# Side-chain changes in a nanobody directed at FlgN

A largely helical surface that mixes aliphatic and polar side chains poses a problem of chemical matching. A binder must cover the nonpolar groups closely enough to exclude water, yet any polar group it buries along the way needs a replacement for the hydrogen bonds that water supplied. The surface considered here belongs to the flagella synthesis protein FlgN from Lactobacillaceae, and the binder was a nanobody (VHH) of 120 residues. All structures were computed, and every statement about binding is a prediction from a modelled interface, not a measurement.

Target sequence: MNEKTFQVKLRQFIRLLKQEQKFLIADDGAALTELVPKKADFVPLFDQYAGDIGQTTRELIQEIQELQETNLLLTQQALAYQQKIMETIQKSLAKQEVPYGKAAKQVQSAEHAEIPAAIVDQSF

Starting nanobody: EVQLVESGGGLVQAGGSLRLSCAASGFTIEGALSTWYRQAPGKEREWVAAIFGDDKEFYADSVKGRFTISRDNSKNTVYLQMNSLKPEDTAVYYCNVRVFLPSGGKNTYWGQGTQVTVSS

This is the structural model for those sequences.
């Protein structure tokens, strides 16, 4: 793969990371799940490229690094939420209570409709 | 009770500026994910700017360099400074805040929206 073809792939990955950021901010778990295999398709690309790295290629890689750091910060908040849900379900099972699903999302707004979510009793 | 109250919308000529405010009561916005969304007629609602944690800012490509999000924790208020406004910025702007509860759950709050109209 030559450097120009590599740059096309890097730009495609940047678009995926921008989509990921949008879905992380919007709390769209279904859309995030759909991105997982698309992102995984780029992993071999980064392992296989052994050509020159010019200034444009360095700038694209830097943008990817910045997007990944930013998306990690946003993901950590979601991961902490999911971790807490898992702990709560485990407590409820130990007490023989009936939890509603694994990954409960709860959207509460006086001005907006609630989003259907699995509710974990006793944990919330 | 929990409220988000938006203000600062209006009619402005292209190239002009507006500052939107989103005042929160009943909860603390410090550290929360606060996001400005907009919805133009016939389009899906889209986010344009967000602020999270220790003032990490996020911008949609369409508004980078023109819009600035900020937060004043002492006033429990989030701002959107909109400069160099274009007709395509015409939309209802909504404030959204995601807060994590001590129990480990989360709540998402929306404001009522404020109209921004940019005339050519």
């Amino acid at each position: 793969m030559n450097e120009k073809t590599f740059q096309v792939k890097l730009r495609q990955f940047i678009r995926l990371l921008k989509q990921e950021q949008k879905f992380l901010i919007a709390d769209d778990g279904a859309a995030l799940t759909e991105l997982v295999p698309k992102k995984a398709d780029f992993v071999p690309l980064f392992d296989q490229y052994a050509g020159d790295i010019g200034q444009t290629t360095r700038e694209l890689i830097q943008e990817i690094q910045e997007l990944q750091e930013t998306n990690l910060l946003l993901t950590q908040q979601a991961l902490a939420y999911q971790q807490k849900i898992m702990e709560t379900i485990q407590k409820s099972l130990a007490k023989q209570e009936v939890p509603y699903g694994k990954a409960a999302k709860q959207v509460q707004s006086a001005e907006h409709a609630e989003i259907p979510a699995a509710i974990v009793d006793q944990s919330f | 009770e929990v409220q988000l109250v938006e203000s600062g919308g209006g009619l402005v000529q292209a190239g002009g500026s507006l500052r939107l405010s989103c005042a929160a009561s009943g909860f603390t916005i410090e550290g929360a994910l606060s996001t400005w969304y907009r919805q133009a007629p016939g389009k899906e609602r889209e986010w344009v700017a967000a602020i999270f944690g220790d003032d990490k800012e996020f911008y949609a490509d369409s508004v980078k360099g023109r819009f600035t999000i900020s937060r004043d924790n002492s006033k429990n208020t989030v701002y959107l400074q909109m400069n160099s406004l274009k007709p395509e910025d015409t939309a209802v702007y909504y404030c959204n805040v995601r807060v994590f509860l001590p129990s480990g759950g989360k709540n998402t709050y929306w404001g009522q929206g404020t109209q921004v109209t940019v005339s050519s």

Residues are numbered sequentially along each chain, without an antibody numbering scheme. Each variant was made from the running best and compared with it. At the outset this was the starting nanobody, which could not be placed on FlgN with confidence.

## T35L + F58W

The variant T35L + F58W was predicted to bind worse than the starting nanobody. It replaced a small hydroxyl-bearing residue in CDR1 with leucine and enlarged an aromatic ring in CDR2. Neither design had a dependable binding mode, so the loss could not be traced to particular contacts.

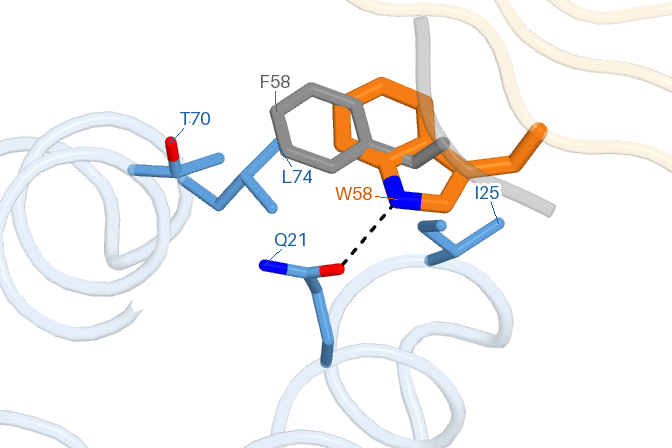
The F58W change is shown with target Q21, I25, T70 and L74, with the old side chain in gray, the new one in orange and target residues in blue, as in all the close-ups. In every panel, a dashed line is a polar contact in that particular model; the text goes by what most predictions agree on, which may be fewer bonds.

## T35Y + F52H

Predicted binding was also worse with T35Y + F52H. Tyrosine added a large ring in CDR1, while histidine made a CDR2 ring smaller and more polar. The placement of the nanobody remained uncertain and offered no structural explanation.

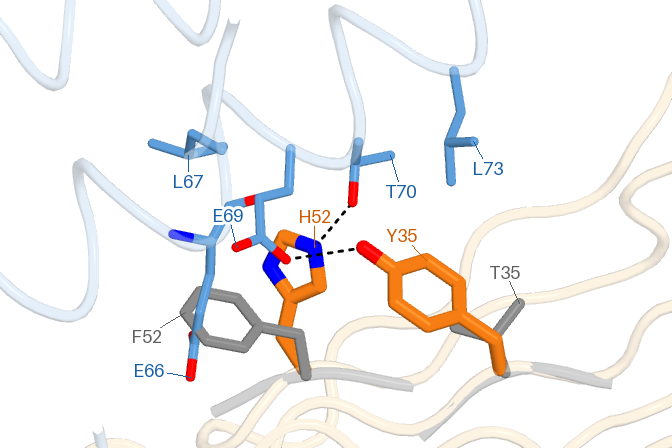
T35Y + F52H is shown near target E66, L67, E69, T70 and L73, with the old binder laid onto the new pose.

## R98Q + N107P

The CDR3 variant R98Q + N107P was predicted to bind worse. Glutamine removed a positive charge, and proline restricted the backbone of the loop. Either might have been costly, but no reliable interface emerged to distinguish them.

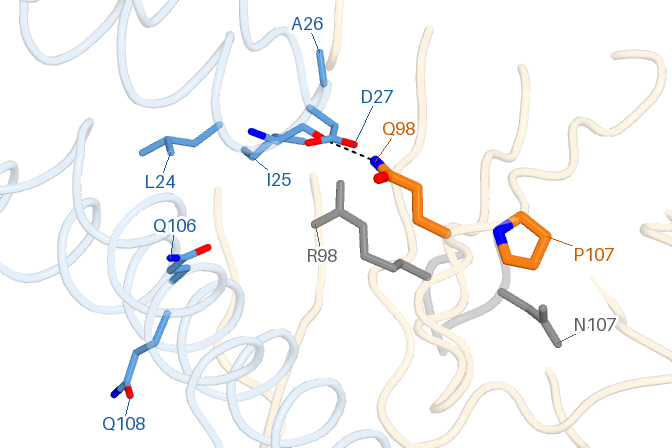
R98Q + N107P is shown with target L24, I25, A26, D27, Q106 and Q108.

## S103L

S103L left predicted binding about the same. Exchanging a small polar residue in CDR3 for a larger hydrophobic one did not settle the nanobody on the target, and the starting design remained the running best.

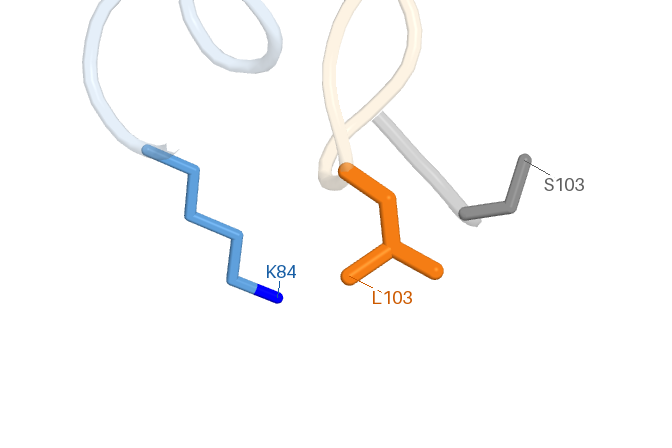
S103L is shown near target K84, with the old binder laid onto the new pose.

## L33I + F52V

With L33I + F52V, the nanobody was predicted to bind worse. Both changes introduced β-branched side chains, which carry their bulk close to the backbone, one in CDR1 and the other in CDR2. The modelled arrangement was again too uncertain to explain the result.

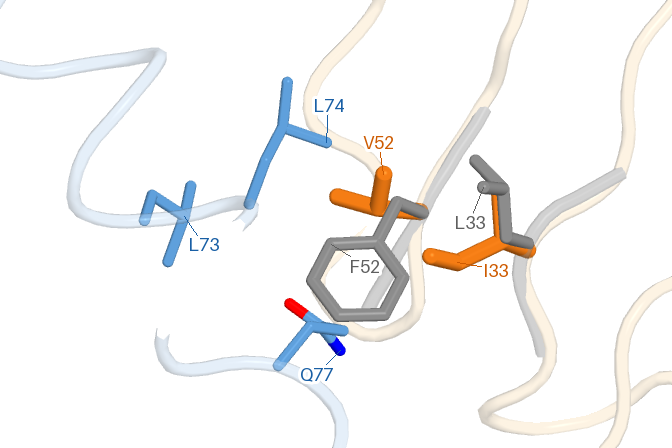
L33I + F52V is shown near target L73, L74 and Q77, with the old binder laid onto the new pose.

## G53S + F58L

The CDR2 variant G53S + F58L was predicted to bind better, and it became the running best. An interpretable interface now appeared. Binder S53 formed a hydrogen bond with target Q77, which glycine had no side chain to make, and binder L58 rested against target Q21 and T70. Leucine may have fitted this helical surface more easily than a rigid ring, and serine may have steadied the loop, but their contributions could not be separated.

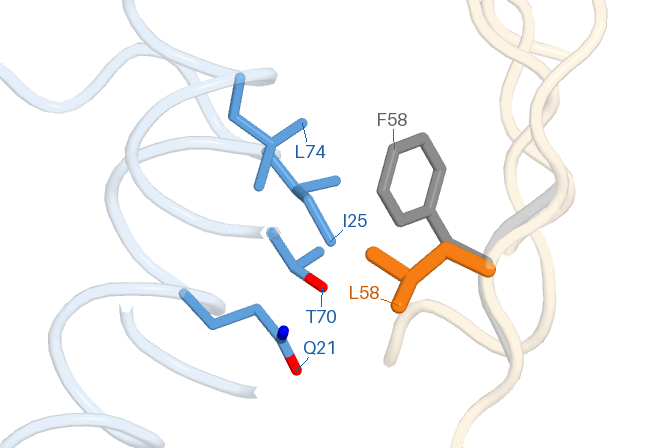
F58L is shown with target Q21, I25, T70 and L74, with the old binder laid onto the new pose.

## L33Y

L33Y was predicted to bind far worse. In the running best, binder L33 in CDR1 only grazed target L74 and Q77. With tyrosine in its place, the nanobody no longer had a well-defined position. A light contact evidently did not imply room for a larger residue, and the broad, inflexible ring probably crowded the site.

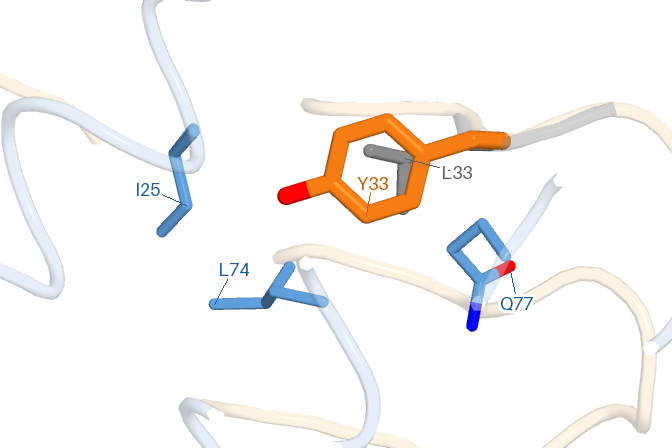
L33Y is shown near target I25, L74 and Q77, with the variant laid onto the earlier design's pose.

## I29F + F52I

Predicted binding was better with I29F + F52I, and both changes were carried forward. Position 29 in CDR1 made no persistent contact with the target before or after. In CDR2, F52 had lain across target L73, L74 and Q77, whereas I52 concentrated on L74. The nanobody shifted, bringing its L58 onto target L74 as well, while L58 left Q21 and binder S53 lost its hydrogen bond to Q77.

The serine hydrogen bond was therefore dispensable in this setting. A snug aliphatic cluster around target L74 was a plausible source of the gain, although F29 could have contributed indirectly by reshaping CDR1.

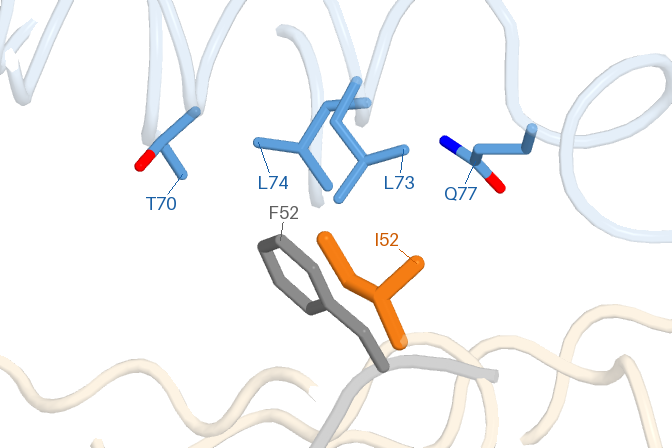
F52I is shown with target T70, L73, L74 and Q77.

## D54N + L58F

D54N + L58F, both in CDR2, was predicted to bind far worse. Binder D54 had made no lasting target contact, and the neutral N54 reached target L73. The restored phenylalanine at position 58 touched target Q21, I25 and T70, but gave up the contact that leucine had made with L74.

The nanobody moved as a whole. Its Y37 gained a hydrogen bond to the backbone of target I25, its W47 met A26 and its K56 met T70. Meanwhile binder T35 lost target I25, and W47 came away from Q21 and K22. The ring may have pushed the nanobody out of a better fit, consistent with the earlier gain that included F58L, but D54N could not be excluded as a cause.

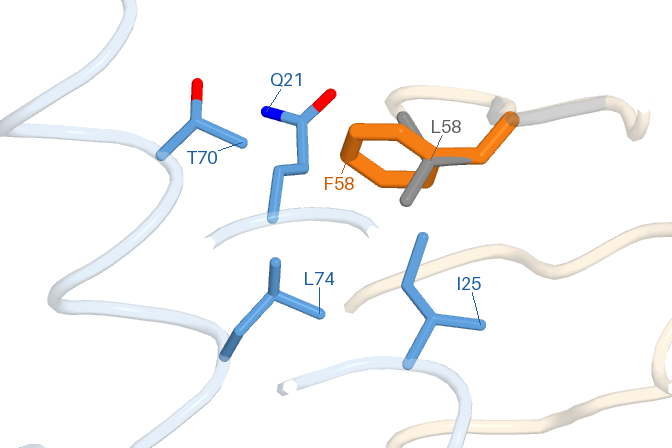
L58F is shown with target Q21, I25, T70 and L74, with the old binder laid onto the new pose.

## E30S

E30S made little difference to predicted binding and was not kept. The CDR1 glutamate had no stable partner on the target, and serine merely brushed target Y81. The charge at this peripheral position appeared to matter little.

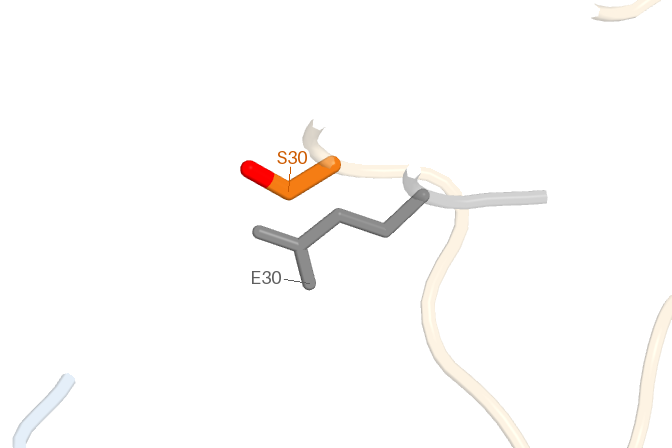
E30S is shown with no target residue close enough to be drawn.

## L33I + T35I

The CDR1 variant L33I + T35I was predicted to bind far worse. Binder L33 had been lying against target L74, and binder T35 against target I25. After the changes, no trustworthy pose remained. Isoleucine moved the branch point at position 33 toward the backbone and replaced the hydroxyl at position 35 with a larger hydrocarbon group. Either could have spoiled a close fit, even beside hydrophobic partners.

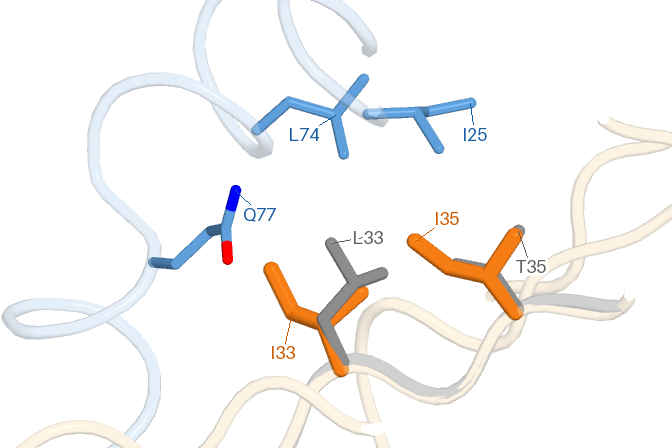
L33I + T35I is shown near target I25, L74 and Q77, with the variant laid onto the earlier design's pose.

## G31S + D55N

G31S + D55N was predicted to bind about as well as the running best, and it was not retained. Serine in CDR1 made a contact with target Y81 that glycine had lacked, while position 55 in CDR2 stayed clear of the target in both forms. The added contact brought no evident benefit to the pair.

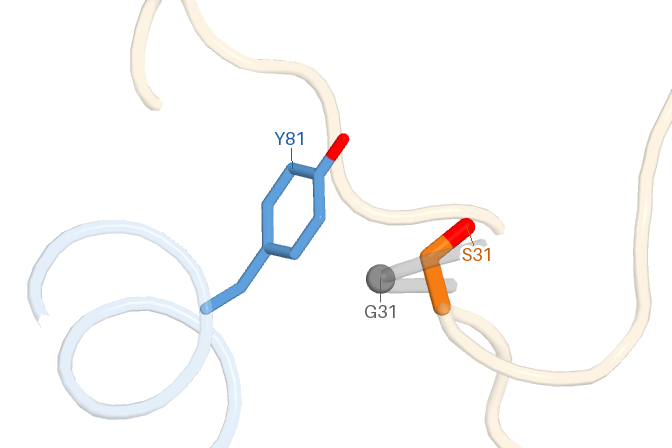
G31S is shown beside target Y81.

## R98Y

With R98Y, predicted binding was far worse. Binder R98 in CDR3 had donated a hydrogen bond to the backbone of target I25 and lain against D27 in the neighbouring loop. The tyrosine variant could not be positioned reliably. Arginine combines a flexible stem with a positive, hydrogen-donating tip, well suited to a backbone carbonyl near an acidic residue. A rigid, neutral phenol presumably could not reproduce that arrangement.

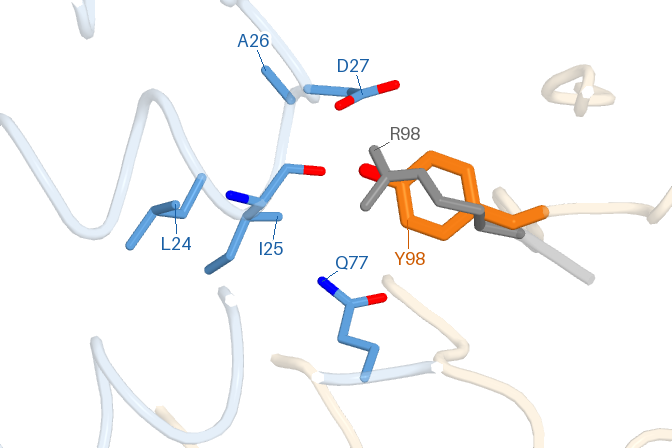
R98Y is shown near target L24, I25, A26, D27 and Q77, with the variant laid onto the earlier design's pose.

## D55K

Reversing a CDR2 charge with D55K left predicted binding essentially unchanged, and the aspartate was kept. Neither side chain engaged the target consistently. Together with the asparagine variant, this suggested that position 55 was largely indifferent to charge.

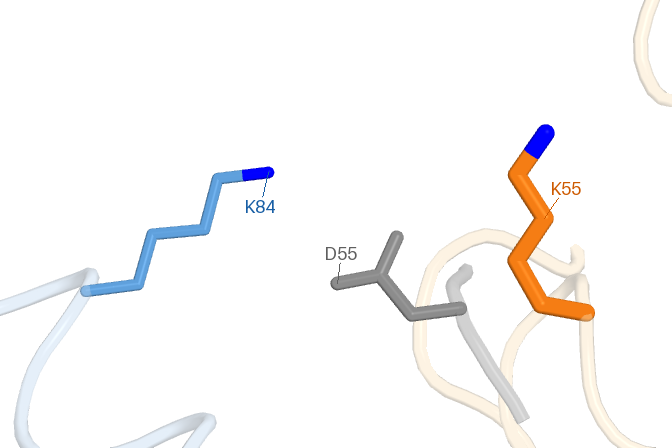
D55K is shown near target K84.

## R98P

R98P was predicted to bind far worse. Proline could neither donate the hydrogen bond to the backbone of target I25 nor match the reach of arginine toward D27, and the pose became uncertain. It may also have distorted CDR3. However, the similar result with tyrosine pointed to loss of the arginine itself as the common cause.

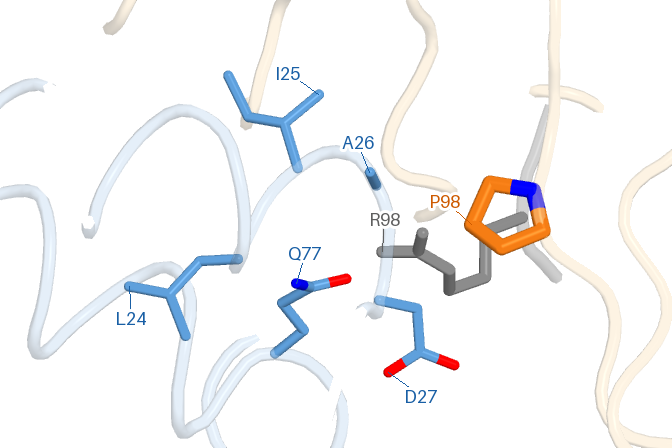
R98P is shown near target L24, I25, A26, D27 and Q77, with the variant laid onto the earlier design's pose.

## L33Q

L33Q was predicted to bind better and became the running best. Leucine had offered only nonpolar contact with target L74, whereas glutamine formed hydrogen bonds with the backbone of target I25 and with Q77. Binder R98 also gained a hydrogen bond to the backbone of target A26.

Because this change was made alone, the gain could be assigned to it. Glutamine is slender and flexible, and its amide can both donate and accept hydrogen bonds. It probably satisfied polar groups that leucine could not, without the bulk of tyrosine or the branching of isoleucine.

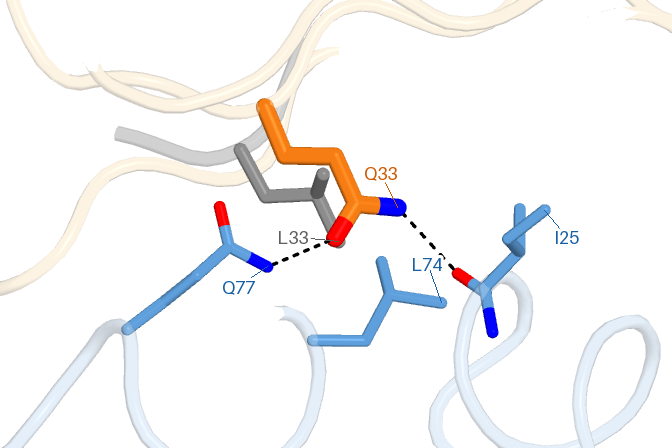
L33Q is shown with target I25, L74 and Q77.

## S53Y + L58E

The CDR2 variant S53Y + L58E was predicted to bind worse. Binder S53 had only skimmed target Q77, and tyrosine reached target L73 and A80. Glutamate at position 58 kept the contact with target T70 but lost L74. In CDR3, F100 and P102 both came away from target Y81, and P102 also lost I85.

A carboxylate is a poor partner for leucine, and the new tyrosine may have disturbed the seating of the other loops. The two explanations could not be separated.

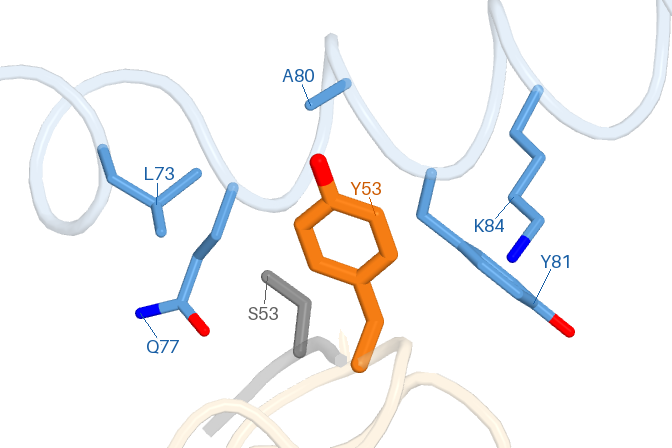
S53Y is shown with target L73, Q77, A80, Y81 and K84.

## Q33R + S103A

Predicted binding was far worse with Q33R + S103A. Binder R33 preserved the hydrogen bonds to the target I25 backbone and to Q77, added others to the backbone of L24 and L74, and lay against Q77. Binder R98 gained a salt bridge with target D27, while binder I52 lost the contact it had by then with Q77. Position 103 in CDR3 only grazed target Q82, whether serine or alanine.

These mostly richer contacts did not explain the outcome. Confining a large, charged group near binder R98 may have cost more than the new bonds returned. The marginal role of position 103 made Q33R the likelier cause, although it was not tested alone.

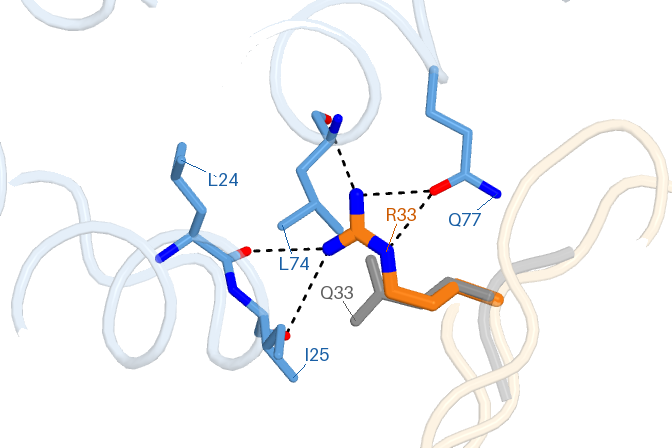
Q33R is shown with target L24, I25, L74 and Q77.

## The resulting design and the preferences of FlgN

The best design overall carried I29F + L33Q + F52I + G53S + F58L. It was predicted to bind far better than the starting nanobody, with moderate confidence in the modelled interface.

Final nanobody: EVQLVESGGGLVQAGGSLRLSCAASGFTFEGAQSTWYRQAPGKEREWVAAIISDDKELYADSVKGRFTISRDNSKNTVYLQMNSLKPEDTAVYYCNVRVFLPSGGKNTYWGQGTQVTVSS

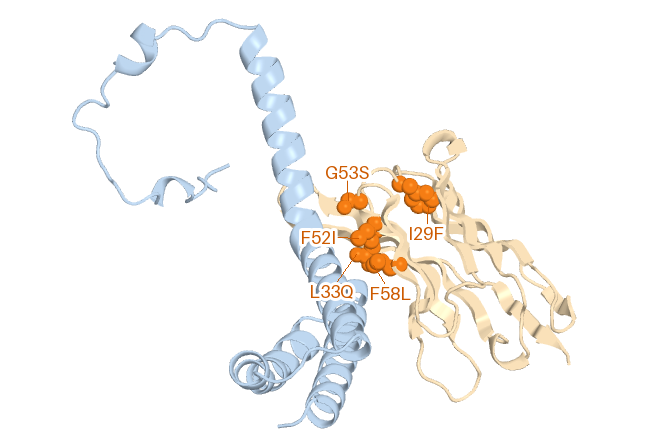
The whole final complex is shown with the target in pale blue, the binder in pale orange and the side chains that differ from the start as orange spheres.

The predictions favored hydrogen-bond donors directed at the target backbone where a helix gives way to the D27 loop. Glutamine at binder position 33 linked the I25 backbone to Q77, and arginine at position 98 engaged the backbone of I25 and A26 beside D27. Next to this polar centre, they favored medium-sized aliphatic residues around target L74, with binder I52 also covering Q77 and binder L58 covering T70. Those two residues arrived in paired changes, so their individual value was less certain. Threonine at position 35, against target I25, was never improved upon by variants containing a larger residue there.

The remaining interface positions were never varied. Binder W47 lay against target Q21, K22 and I25, and binder K56 against L73. In CDR3, F100 covered target Q77, A78 and Y81, while P102 covered Y81 and I85. Salt bridges joined binder D61 to target K18 and binder K106 to target D27.

The predictions argued against replacing R98 or placing tyrosine at position 33 and, less directly, against isoleucine or arginine at 33, added bulk at 35, and an aromatic or acidic residue at 58. The changes tried at positions 30, 31 and 55 offered little. Overall, the modelled site favored closely fitting side chains and well-placed polar partners over greater size or additional contacts.